The target is hypoxanthine phosphoribosyltransferase from Sphingobacteriaceae: MNPETVTVADKSFKLMISAESIAERIKVIGEQINHDFADQKPVLIGILNGCFLFMADLVKEINVDCEIAFMKVSSYHGGMESKRVITEDYDLKMDVSNRHLIIIEDIVDTGNTMRFIVDKLTARNPASVSVATLLHKPDAMEQNLDLQYVAFKIENKFVVGYGLDYKGLGRNLNEIYQVVL

The starting binder is a nanobody (VHH) of 126 residues: QVQLQESGGGLVQAGGSLRLSCAASERIRWLQVVGWFRQGPGKEREFAAAIVTYDGSTYYADSVKGRFTISRDNDKNTVYLQMNSLKPDDTAVYYCAADRAELLYGIDEEEEYDYWGQGTQVTVSS

A model of the two together, with the target as the first chain:
């Protein structure tokens, strides 16, 4: 069977993960979070921009009282000190001390960005910090991190779709595609 | 975290059968894959079988295909390995392993499984 192929900017990509598979995994992860955080009023913190589809679909599966917040970090400036002001009116002046935090991310590959975020949030004395990621590349991992909810473990290949981009494009694809070399 | 407990090992004559069990501390449908690995005397640990727990898809090493059957019981949070037509070469410590993520590669690679049991000895005498 030839997988479906799409073009994003100057590269070809072939289907890796269908929309149906993504939805099935999100349903299970939501169920786990509902069980694990019953009566704890977790704060779900989406890491923009890539989290947006995963976050949106995951929160539909959350049946416990929860709060929703967002962060954005720059990978170039995030390697030193990067603070982005989110200009959305409903964001964000939030005291997270003694709160149960769940970081929602599209992908953890080296873990460097996630290590930074976890350290930053931990310094604010939450009750707990958990990570939910749609994708993880175990072979690329450079950090010692606990990832409590992982939808898919994938090979160390470049991917686009469902929030993930190449050159700013492809985030709006309903499925996840891997690069054709 | 997830705890896995194997049982059902023992001594059996060649040609015989054993059924191994792996009980999980959390709901089995939250573990996307459960597998069995084995390590014979003086050998590296090797893949034997795996089941994708939510839909029942199964995978087998060539050395056990047709003789071993992996199955699940969601109500008991247990995965089973039925081992038939056992041979002396099947003598090993059998480990249950599991992962919460869907593995898009390496279902037969031990490095991809985050959770492991302590192992149960199977000895097949000639």
């Amino acid at each position: 069977m030839n997988p479906e192929t799409v073009t994003v900017a100057d590269k070809s990509f072939k289907l890796m993960i269908s929309a149906e598979s993504i939805a099935e995994r999100i349903k299970v992860i939501g169920e786990q979070i509902n069980h694990d955080f019953a009566d704890q009023k977790p704060v779900l913190i989406g890491i923009l921009n890539g989290c947006f589809l995963f976050m949106a679909d995951l929160v539909k599966e959350i049946n416990v009282d929860c709060e929703i917040a967002f962060m954005k970090v720059s990978s170039y400036h995030g390697g030193m000190e990067s603070k982005r002001v989110i200009t959305e009116d409903y964001d964000l002046k939030m005291d997270v001390s003694n709160r149960h935090l769940i970081i929602i991310e599209d992908i953890v590959d080296t873990g460097n960005t996630m290590r930074f975020i976890v350290d930053k949030l931990t310094a604010r004395n939450p009750a707990s910090v958990s990570v939910a990621t749609l994708l993880h590349k175990p072979d690329a991992m450079e950090q010692n991190l606990d990832l409590q909810y992982v939808a898919f473990k994938i090979e160390n290949k470049f991917v686009v779709g469902y929030g993930l981009d190449y050159k700013g494009l492809g985030r709006n694809l309903n499925e996840i595609y891997q690069v054709v070399l | 975290q997830v705890q896995l407990q194997e049982s059902g090992g023992g001594l059996v004559q060649a040609g015989g059968s054993l059924r191994l069990s792996c009980a999980a501390s959390e709901r089995i449908r939250w573990l996307q894959v459960v597998g069995w690995f084995r390590q014979g005397p003086g050998k590296e640990r090797e893949f034997a079988a795996a089941i994708v727990t939510y839909d029942g898809s199964t995978y087998y090493a060539d050395s056990v295909k047709g003789r071993f059957t992996i199955s699940r019981d969601n109500d008991k949070n247990t995965v089973y390995l039925q081992m038939n037509s056992l041979k002396p070469d099947d003598t090993a410590v059998y480990y249950c392993a599991a992962d919460r993520a869907e593995l898009l590669y390496g279902i037969d690679e031990e490095e991809e499984y985050d959770y492991w049991g302590q192992g149960t000895q199977v000895t097949v005498s000639s």

The site spans a helix and neighbouring strands. The binder's CDR1 loop lies against the helix, at target R25, E31, Q32 and H35. CDR3 pairs its backbone with target A151 and K153, and sets side chains against the hydrophobic M16, I17, F152 and I154. Numbering runs sequentially along each chain and follows no antibody scheme.

All structures and binding outcomes here are computational estimates, and none has been measured. Each mutant is built from and compared with the baseline, the best design so far, which is initially the starting nanobody.

## Mutant 1

Does the W30T and L103Q mutant hold on to the target more tightly?

Prediction: Seemingly not; its grip loosens greatly. In the baseline, binder W30 hydrogen-bonds to target E31 and rests against E31, Q32 and H35, while binder L103 lies against target K153. The mutant cannot be placed reliably. Losing two nonpolar surfaces is a plausible cause, though their effects cannot be separated.

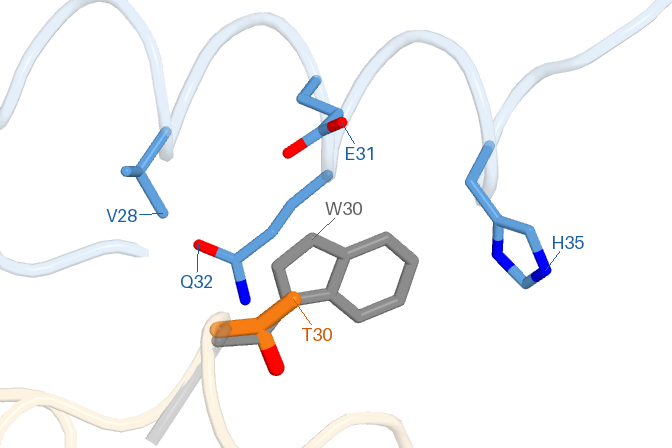
W30T is overlaid on the baseline pose near target V28, E31, Q32 and H35, with the old side chain gray, the new one orange and target residues blue. The close-ups each come from a single predicted structure, whose polar contacts are dashed; a bond that most other predictions lack is treated as absent in the text.

## Mutant 2

If E26F and L103V were the only differences from the baseline, would binding remain the same?

Prediction: No, it would decrease sharply. Binder E26 only grazes target Q32, and binder L103 leans on target K153. No dependable pose emerges, so it is unclear whether the bulky phenylalanine, the shorter valine or both are responsible.

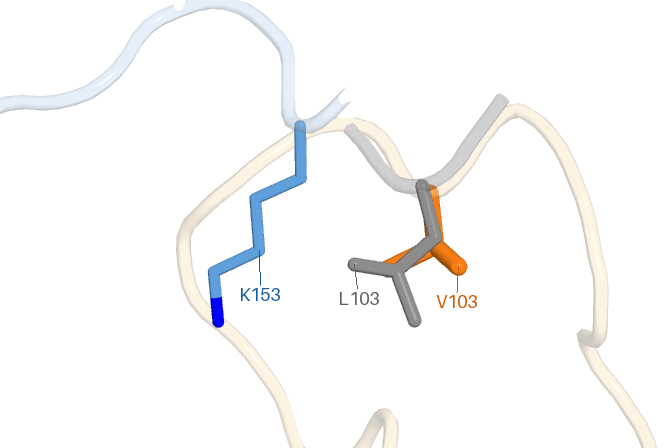
L103V is shown beside target K153.

## Mutant 3

Will Q32L, Y105I and E112Q let the binder engage the target more strongly?

Prediction: No, much less strongly. In the baseline, binder Q32 contacts target R25, and binder Y105 covers target I154 and E155. Binder E112 sits near the like-charged target D139, so a neutral glutamine might ease repulsion. Any such benefit appears to be outweighed, and the mutant's own contacts are uncertain.

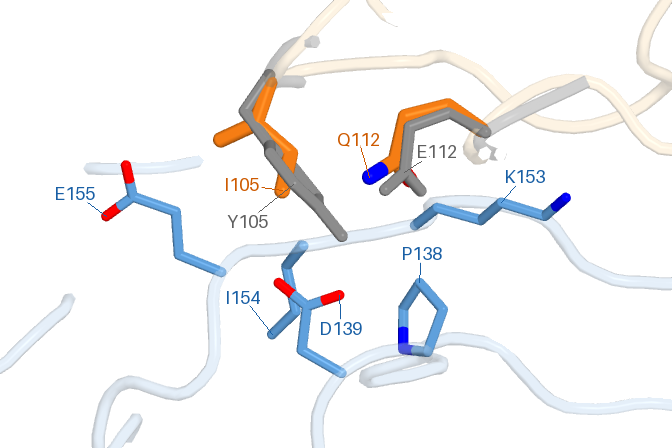
Y105I and E112Q are shown with target P138, D139, K153, I154 and E155.

## Mutant 4

What do L103I, L104S and E112N do to affinity for the target?

Prediction: They lower it greatly. Binder L104 nestles among target M16, I17, F152 and I154. Serine keeps the backbone pairing with target K153 and adds a hydrogen bond there, but gives up that packing. Binder I103 only brushes K153, while N112 retains its backbone bond to it. With the hydrogen bonds intact, lost hydrophobic contact is the likely cost.

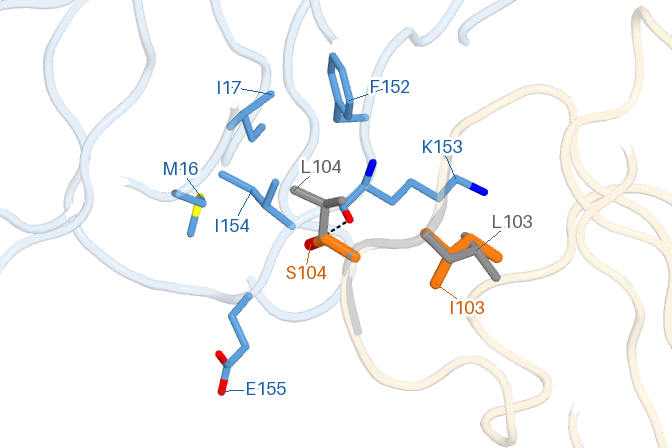
L104S and L103I are shown with target M16, I17, F152, K153 and I154.

## Mutant 5

If we make R29H, Q32Y and D99I, do we lose affinity?

Prediction: Yes, affinity falls steeply. Binder R29 forms a salt bridge with target E31, and binder D99 forms one with target K153. Histidine is mostly neutral and isoleucine is uncharged, so both bridges probably go. Tyrosine also adds bulk where binder Q32 meets target R25. Without a trustworthy pose, these explanations remain tentative.

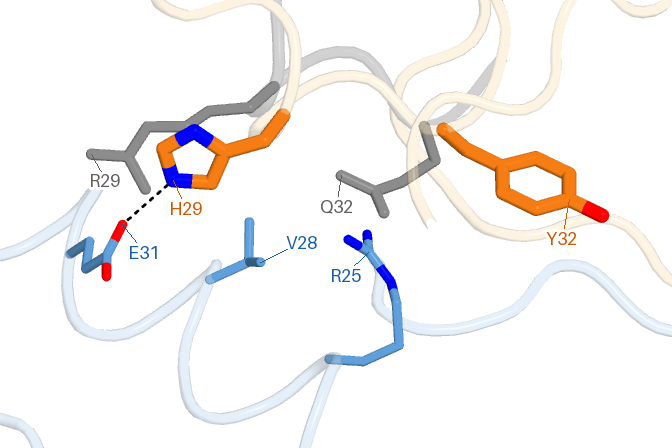
R29H and Q32Y are shown with target R25, V28 and E31.

## Mutant 6

Does the D99N and E112D mutant grip the target more tightly?

Prediction: Seemingly not; its hold is far weaker. Both mutations look mild, yet no reliable complex emerges. Asparagine removes the charge that binder D99 offers target K153, while aspartate at 112 keeps an acid at a position near target D139. The pair may sacrifice an attraction without relieving a repulsion.

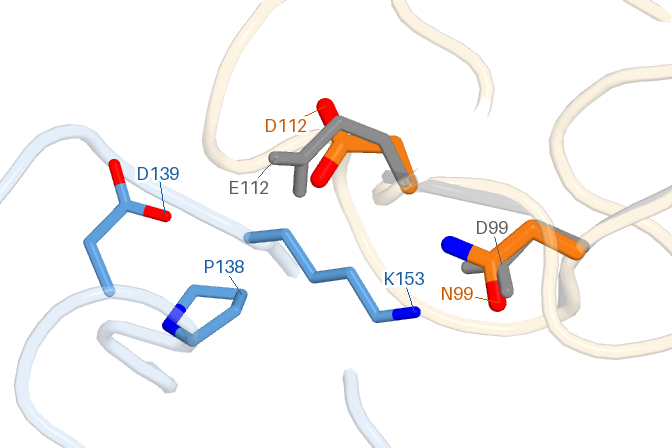
E112D and D99N are overlaid on the baseline pose near target P138, D139 and K153.

## Mutant 7

With L103F, L104V and E112W as the only changes, would binding remain the same?

Prediction: No, it would increase. Binder W112 replaces the like-charge pairing with a hydrogen bond to target D139, keeps the backbone bond to K153, and spreads across P138, D139, K153, I154 and E155. Binder F103 still rests on target K153. Binder V104 keeps its backbone pairing and hydrophobic contacts except target M16, and binder Y105 loses touch with target I154.

The broad tryptophan ring seems the likeliest source of the gain, although it is not tested alone. All three mutations enter the baseline.

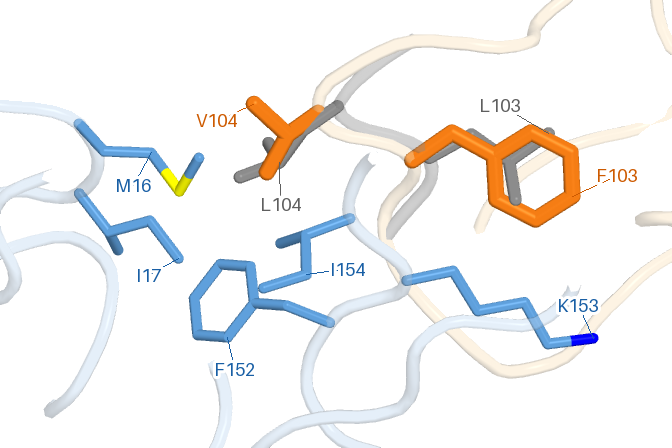
L104V and L103F are shown with target M16, I17, F152, K153 and I154.

## Mutant 8

Will R27S and E102D make the binder engage more strongly?

Prediction: No, less strongly. Binder R27 only skims target E31, and serine finds no lasting contact. Binder D102 preserves the backbone pairing with target A151 and K153 and the contact with F152, and now also touches R25. Binder W30 gains target V28. These contacts do not explain the decline.

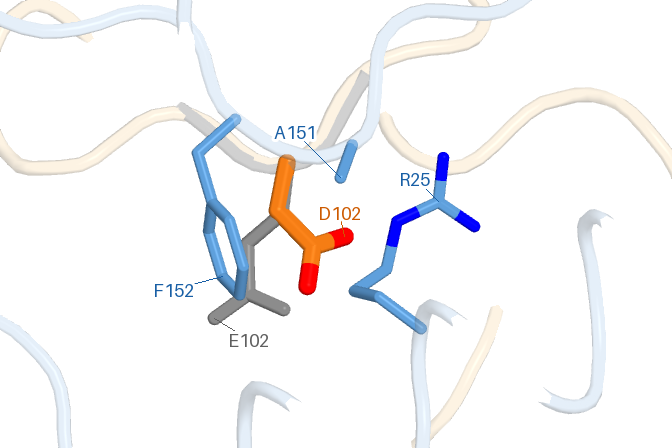
E102D is shown with target R25, A151 and F152.

## Mutant 9

What happens to affinity with W30L, D99Y and E102I?

Prediction: It drops sharply. Leucine lacks the ring and hydrogen-bond donor that binder W30 presents to the target helix, and tyrosine cannot replace the salt bridge from binder D99 to target K153. Binder E102 pairs with the target through its backbone, which isoleucine could also do. The mutant's placement is too uncertain to assign blame.

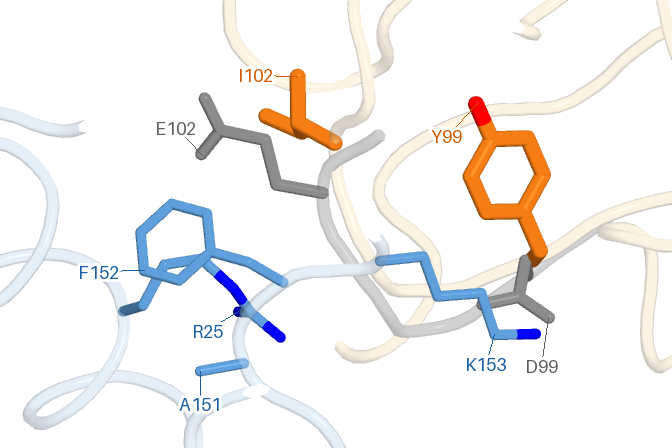
E102I and D99Y are overlaid on the baseline pose near target R25, A151, F152 and K153.

## Mutant 10

Do we lose affinity by making R29L, A101V and W112I?

Prediction: Yes, a great deal. Leucine cannot keep binder R29's salt bridge with target E31, and isoleucine offers much less surface than W112. Binder A101 is tucked against target V150, F152 and K153, where valine may be crowded. No convincing pose is available to distinguish these possibilities.

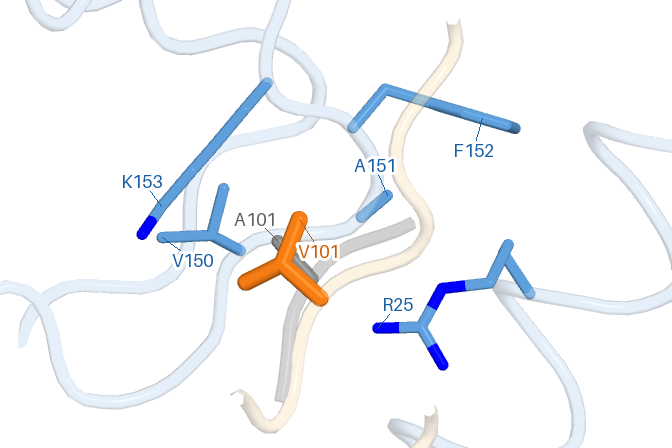
A101V is shown with target R25, V150, A151, F152 and K153.

## Mutant 11

Does the mutant carrying E26T, D99E and R100N hold on more tightly?

Prediction: Seemingly not; its grip loosens greatly. In the baseline, binder E26 hardly reaches the target, while binder R100 hydrogen-bonds to target R25 and Q148. D99E keeps the charge facing target K153 but lengthens the side chain, which might disturb the salt bridge. The mutant has no reliable pose in which to check this.

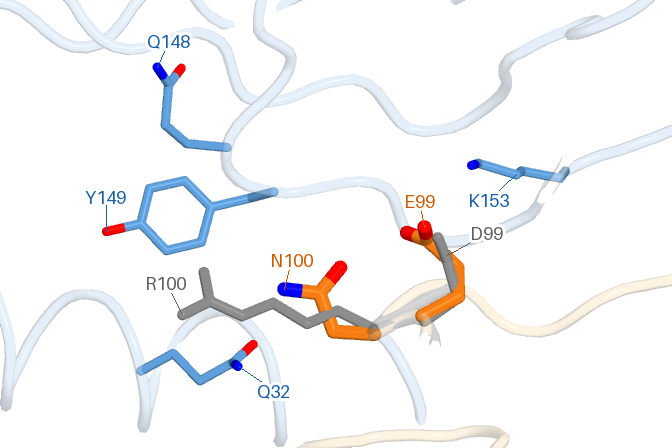
R100N and D99E are shown with target Q32, Q148, Y149 and K153.

## Mutant 12

If only Y54M, E102D and Y105S were changed, would binding stay the same?

Prediction: Yes, about the same. Binder M54, in CDR2, reaches target E24, whereas tyrosine has no steady partner. Binder D102 again adds target R25, and binder S105 keeps contact with target E155 while adding a hydrogen bond. The ring at 105 seems dispensable here, though gains and losses could be cancelling. The baseline is unchanged.

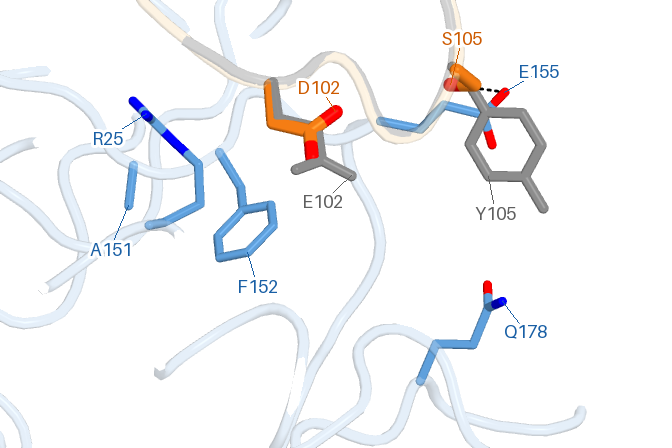
E102D and Y105S are shown with target R25, A151, F152, E155 and Q178.

## Mutant 13

Will R29Y, Y105H and W112E let the binder engage the target more strongly?

Prediction: No, far less strongly. Binder E112 loses tryptophan's broad packing and returns a negative charge to the vicinity of target D139. Binder Y29 trades the salt bridge with target E31 for a hydrogen bond. Binder H105 still contacts target E155, and the backbone of binder W30 gains a bond to target Q32. Position 112 is the leading suspect, although 29 may contribute.

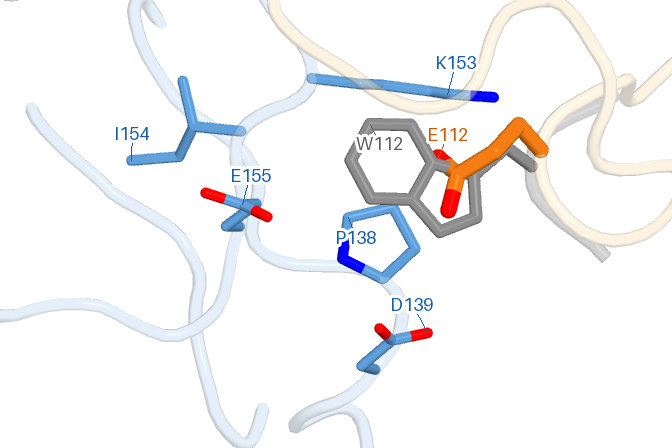
W112E is shown with target P138, D139, K153, I154 and E155.

## Mutant 14

What do W30R, Q32K and R100G do to affinity?

Prediction: They lower it greatly. Arginine removes binder W30's aromatic face from the target helix, and lysine brings a positive charge to a position touching target R25. Glycine removes the side chain that bonds to target Q148 and may loosen CDR3. Any of these could matter, as the complex cannot be modelled with confidence.

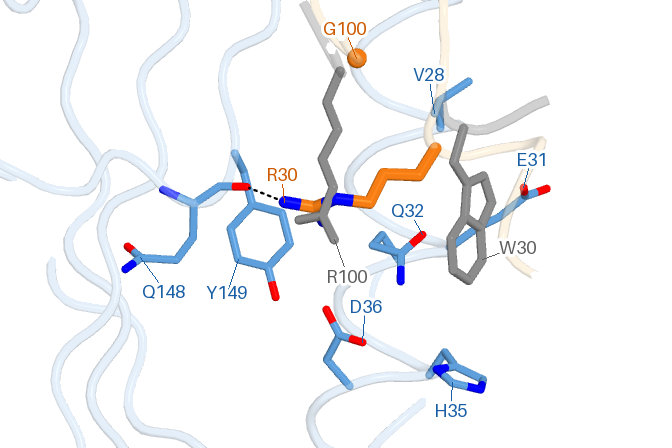
W30R and R100G are shown with target V28, E31, Q32, H35 and Q148.

## Mutant 15

If we make R100Y, E102W and W112E, do we lose affinity?

Prediction: Yes, affinity falls steeply. Binder Y100 keeps its backbone bond to target R25 but loses Q148. Binder W102 adds packing against target S21 and R25, and binder R27 gains a salt bridge with target D36. However, binder E112 again gives up the ring's contacts and faces target D139. This reversion, shared with mutant 13, suggests that W112 matters.

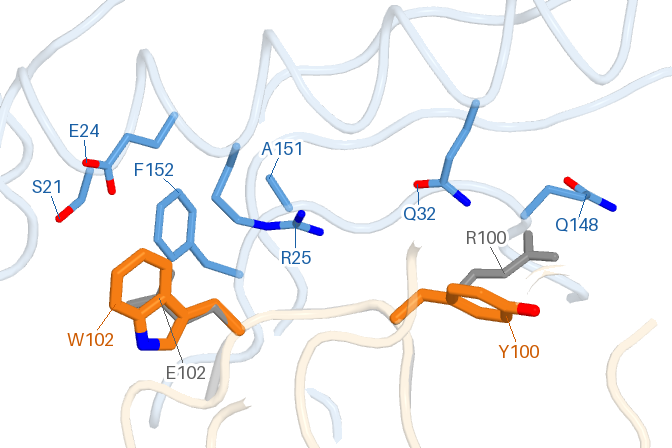
E102W and R100Y are shown with target S21, R25, Q148, A151 and F152.

## Mutant 16

Does the E102I and Y105G mutant hold the target more tightly?

Prediction: Seemingly yes. Binder I102 keeps the backbone pairing and lies against target R25 as well as F152. Binder G105 scarcely meets target E155, binder V104 loses target F152, and binder E109 now sits near the like-charged target D139.

Aspartate and tryptophan at 102 also reach R25, so that contact alone does not explain the gain. Isoleucine's compact nonpolar shape may fit better, or glycine may help the loop settle. Both mutations join the baseline.

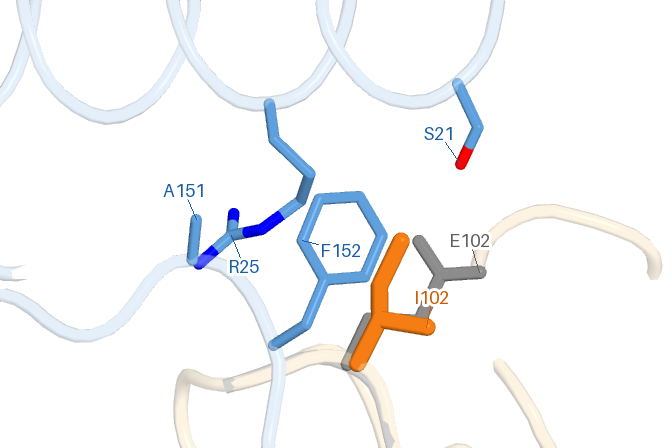
E102I is shown with target S21, R25, A151 and F152.

## Mutant 17

If I28A, R100Y and E109K were the only differences, would binding remain the same?

Prediction: No, it would increase. Binder K109 turns the like-charge encounter with target D139 into a salt bridge, the most plausible reason for the gain. Binder Y100 retains the backbone bond to target R25, and position 28 has no steady target contact before or after. Binder R27 also gains a bridge to target D36, as in mutant 15, which shares R100Y. All three mutations are carried forward.

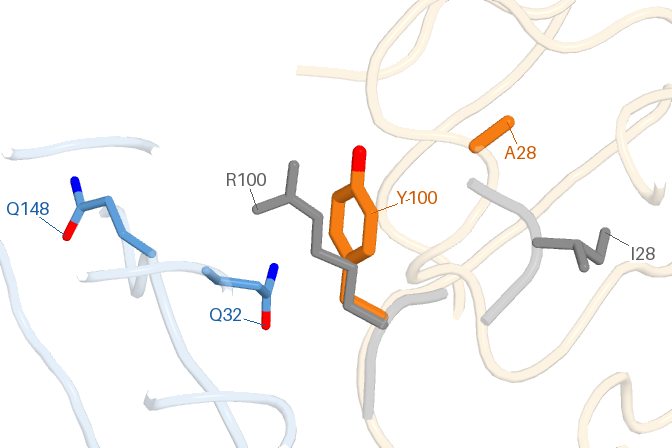
R100Y and I28A are shown with target Q32 and Q148.

## Mutant 18

Will D99S, G106K and D114K let the binder engage more strongly?

Prediction: No, less strongly. Binder D99 and D114 both form salt bridges with target K153. S99 only grazes that lysine, and K114 instead bridges to target D146 and bonds to the L147 backbone. Binder position 106 remains marginal to target E155. The new contacts, including binder W30 with target V28 and binder V104 with target F152, apparently fail to repay the lost bridges.

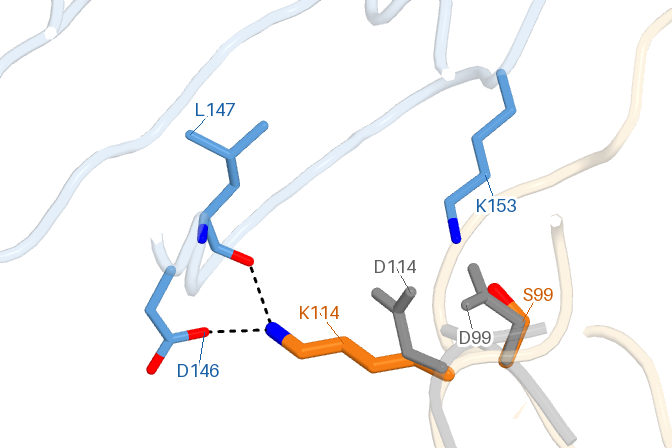
D114K and D99S are shown with target D146, L147 and K153.

## What this target wants

The best design is mutant 17, which is predicted to bind far better than the start. It carries I28A, R100Y, E102I, L103F, L104V, Y105G, E109K and E112W.

Its sequence is: QVQLQESGGGLVQAGGSLRLSCAASERARWLQVVGWFRQGPGKEREFAAAIVTYDGSTYYADSVKGRFTISRDNDKNTVYLQMNSLKPDDTAVYYCAADYAIFVGGIDKEEWYDYWGQGTQVTVSS

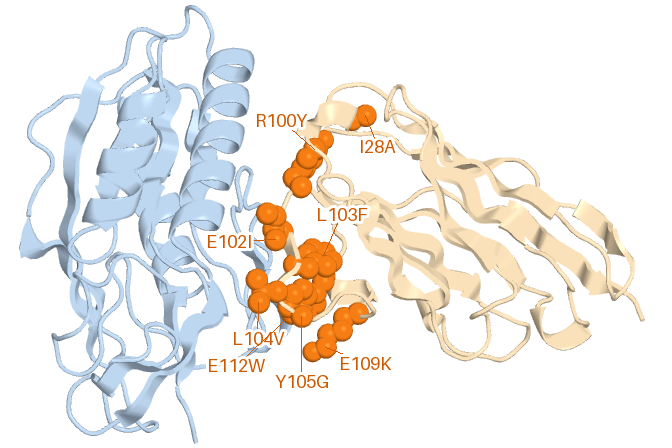
The whole final complex is shown with the target pale blue, the binder pale orange and the side chains that differ from the start as orange spheres.

The predictions favor a CDR3 organized around target K153. Binder positions 102 and 104 pair with the target backbone, F103 lies against the lysine, and D99 and D114 complement its charge. Nonpolar side chains line this pairing: a small A101, I102 against target R25 and F152, and V104 against target M16, I17 and I154.

Near target D139, the favored design offers a broad aromatic ring at 112 and a positive charge at 109. Along the helix, it keeps binder W30 against target Q32 and H35, binder Q32 against target R25, and binder R27 bridged to target D36. Binder positions 100 and 105 appear more adaptable, since 100 bonds through its backbone and 105 can shrink to glycine.

Every mutant combines mutations, so these preferences are inferences. Taken together, the predictions argue against placing acids near target D139, putting a small polar residue at binder 104, replacing binder W30, or disturbing the aspartates that meet target K153.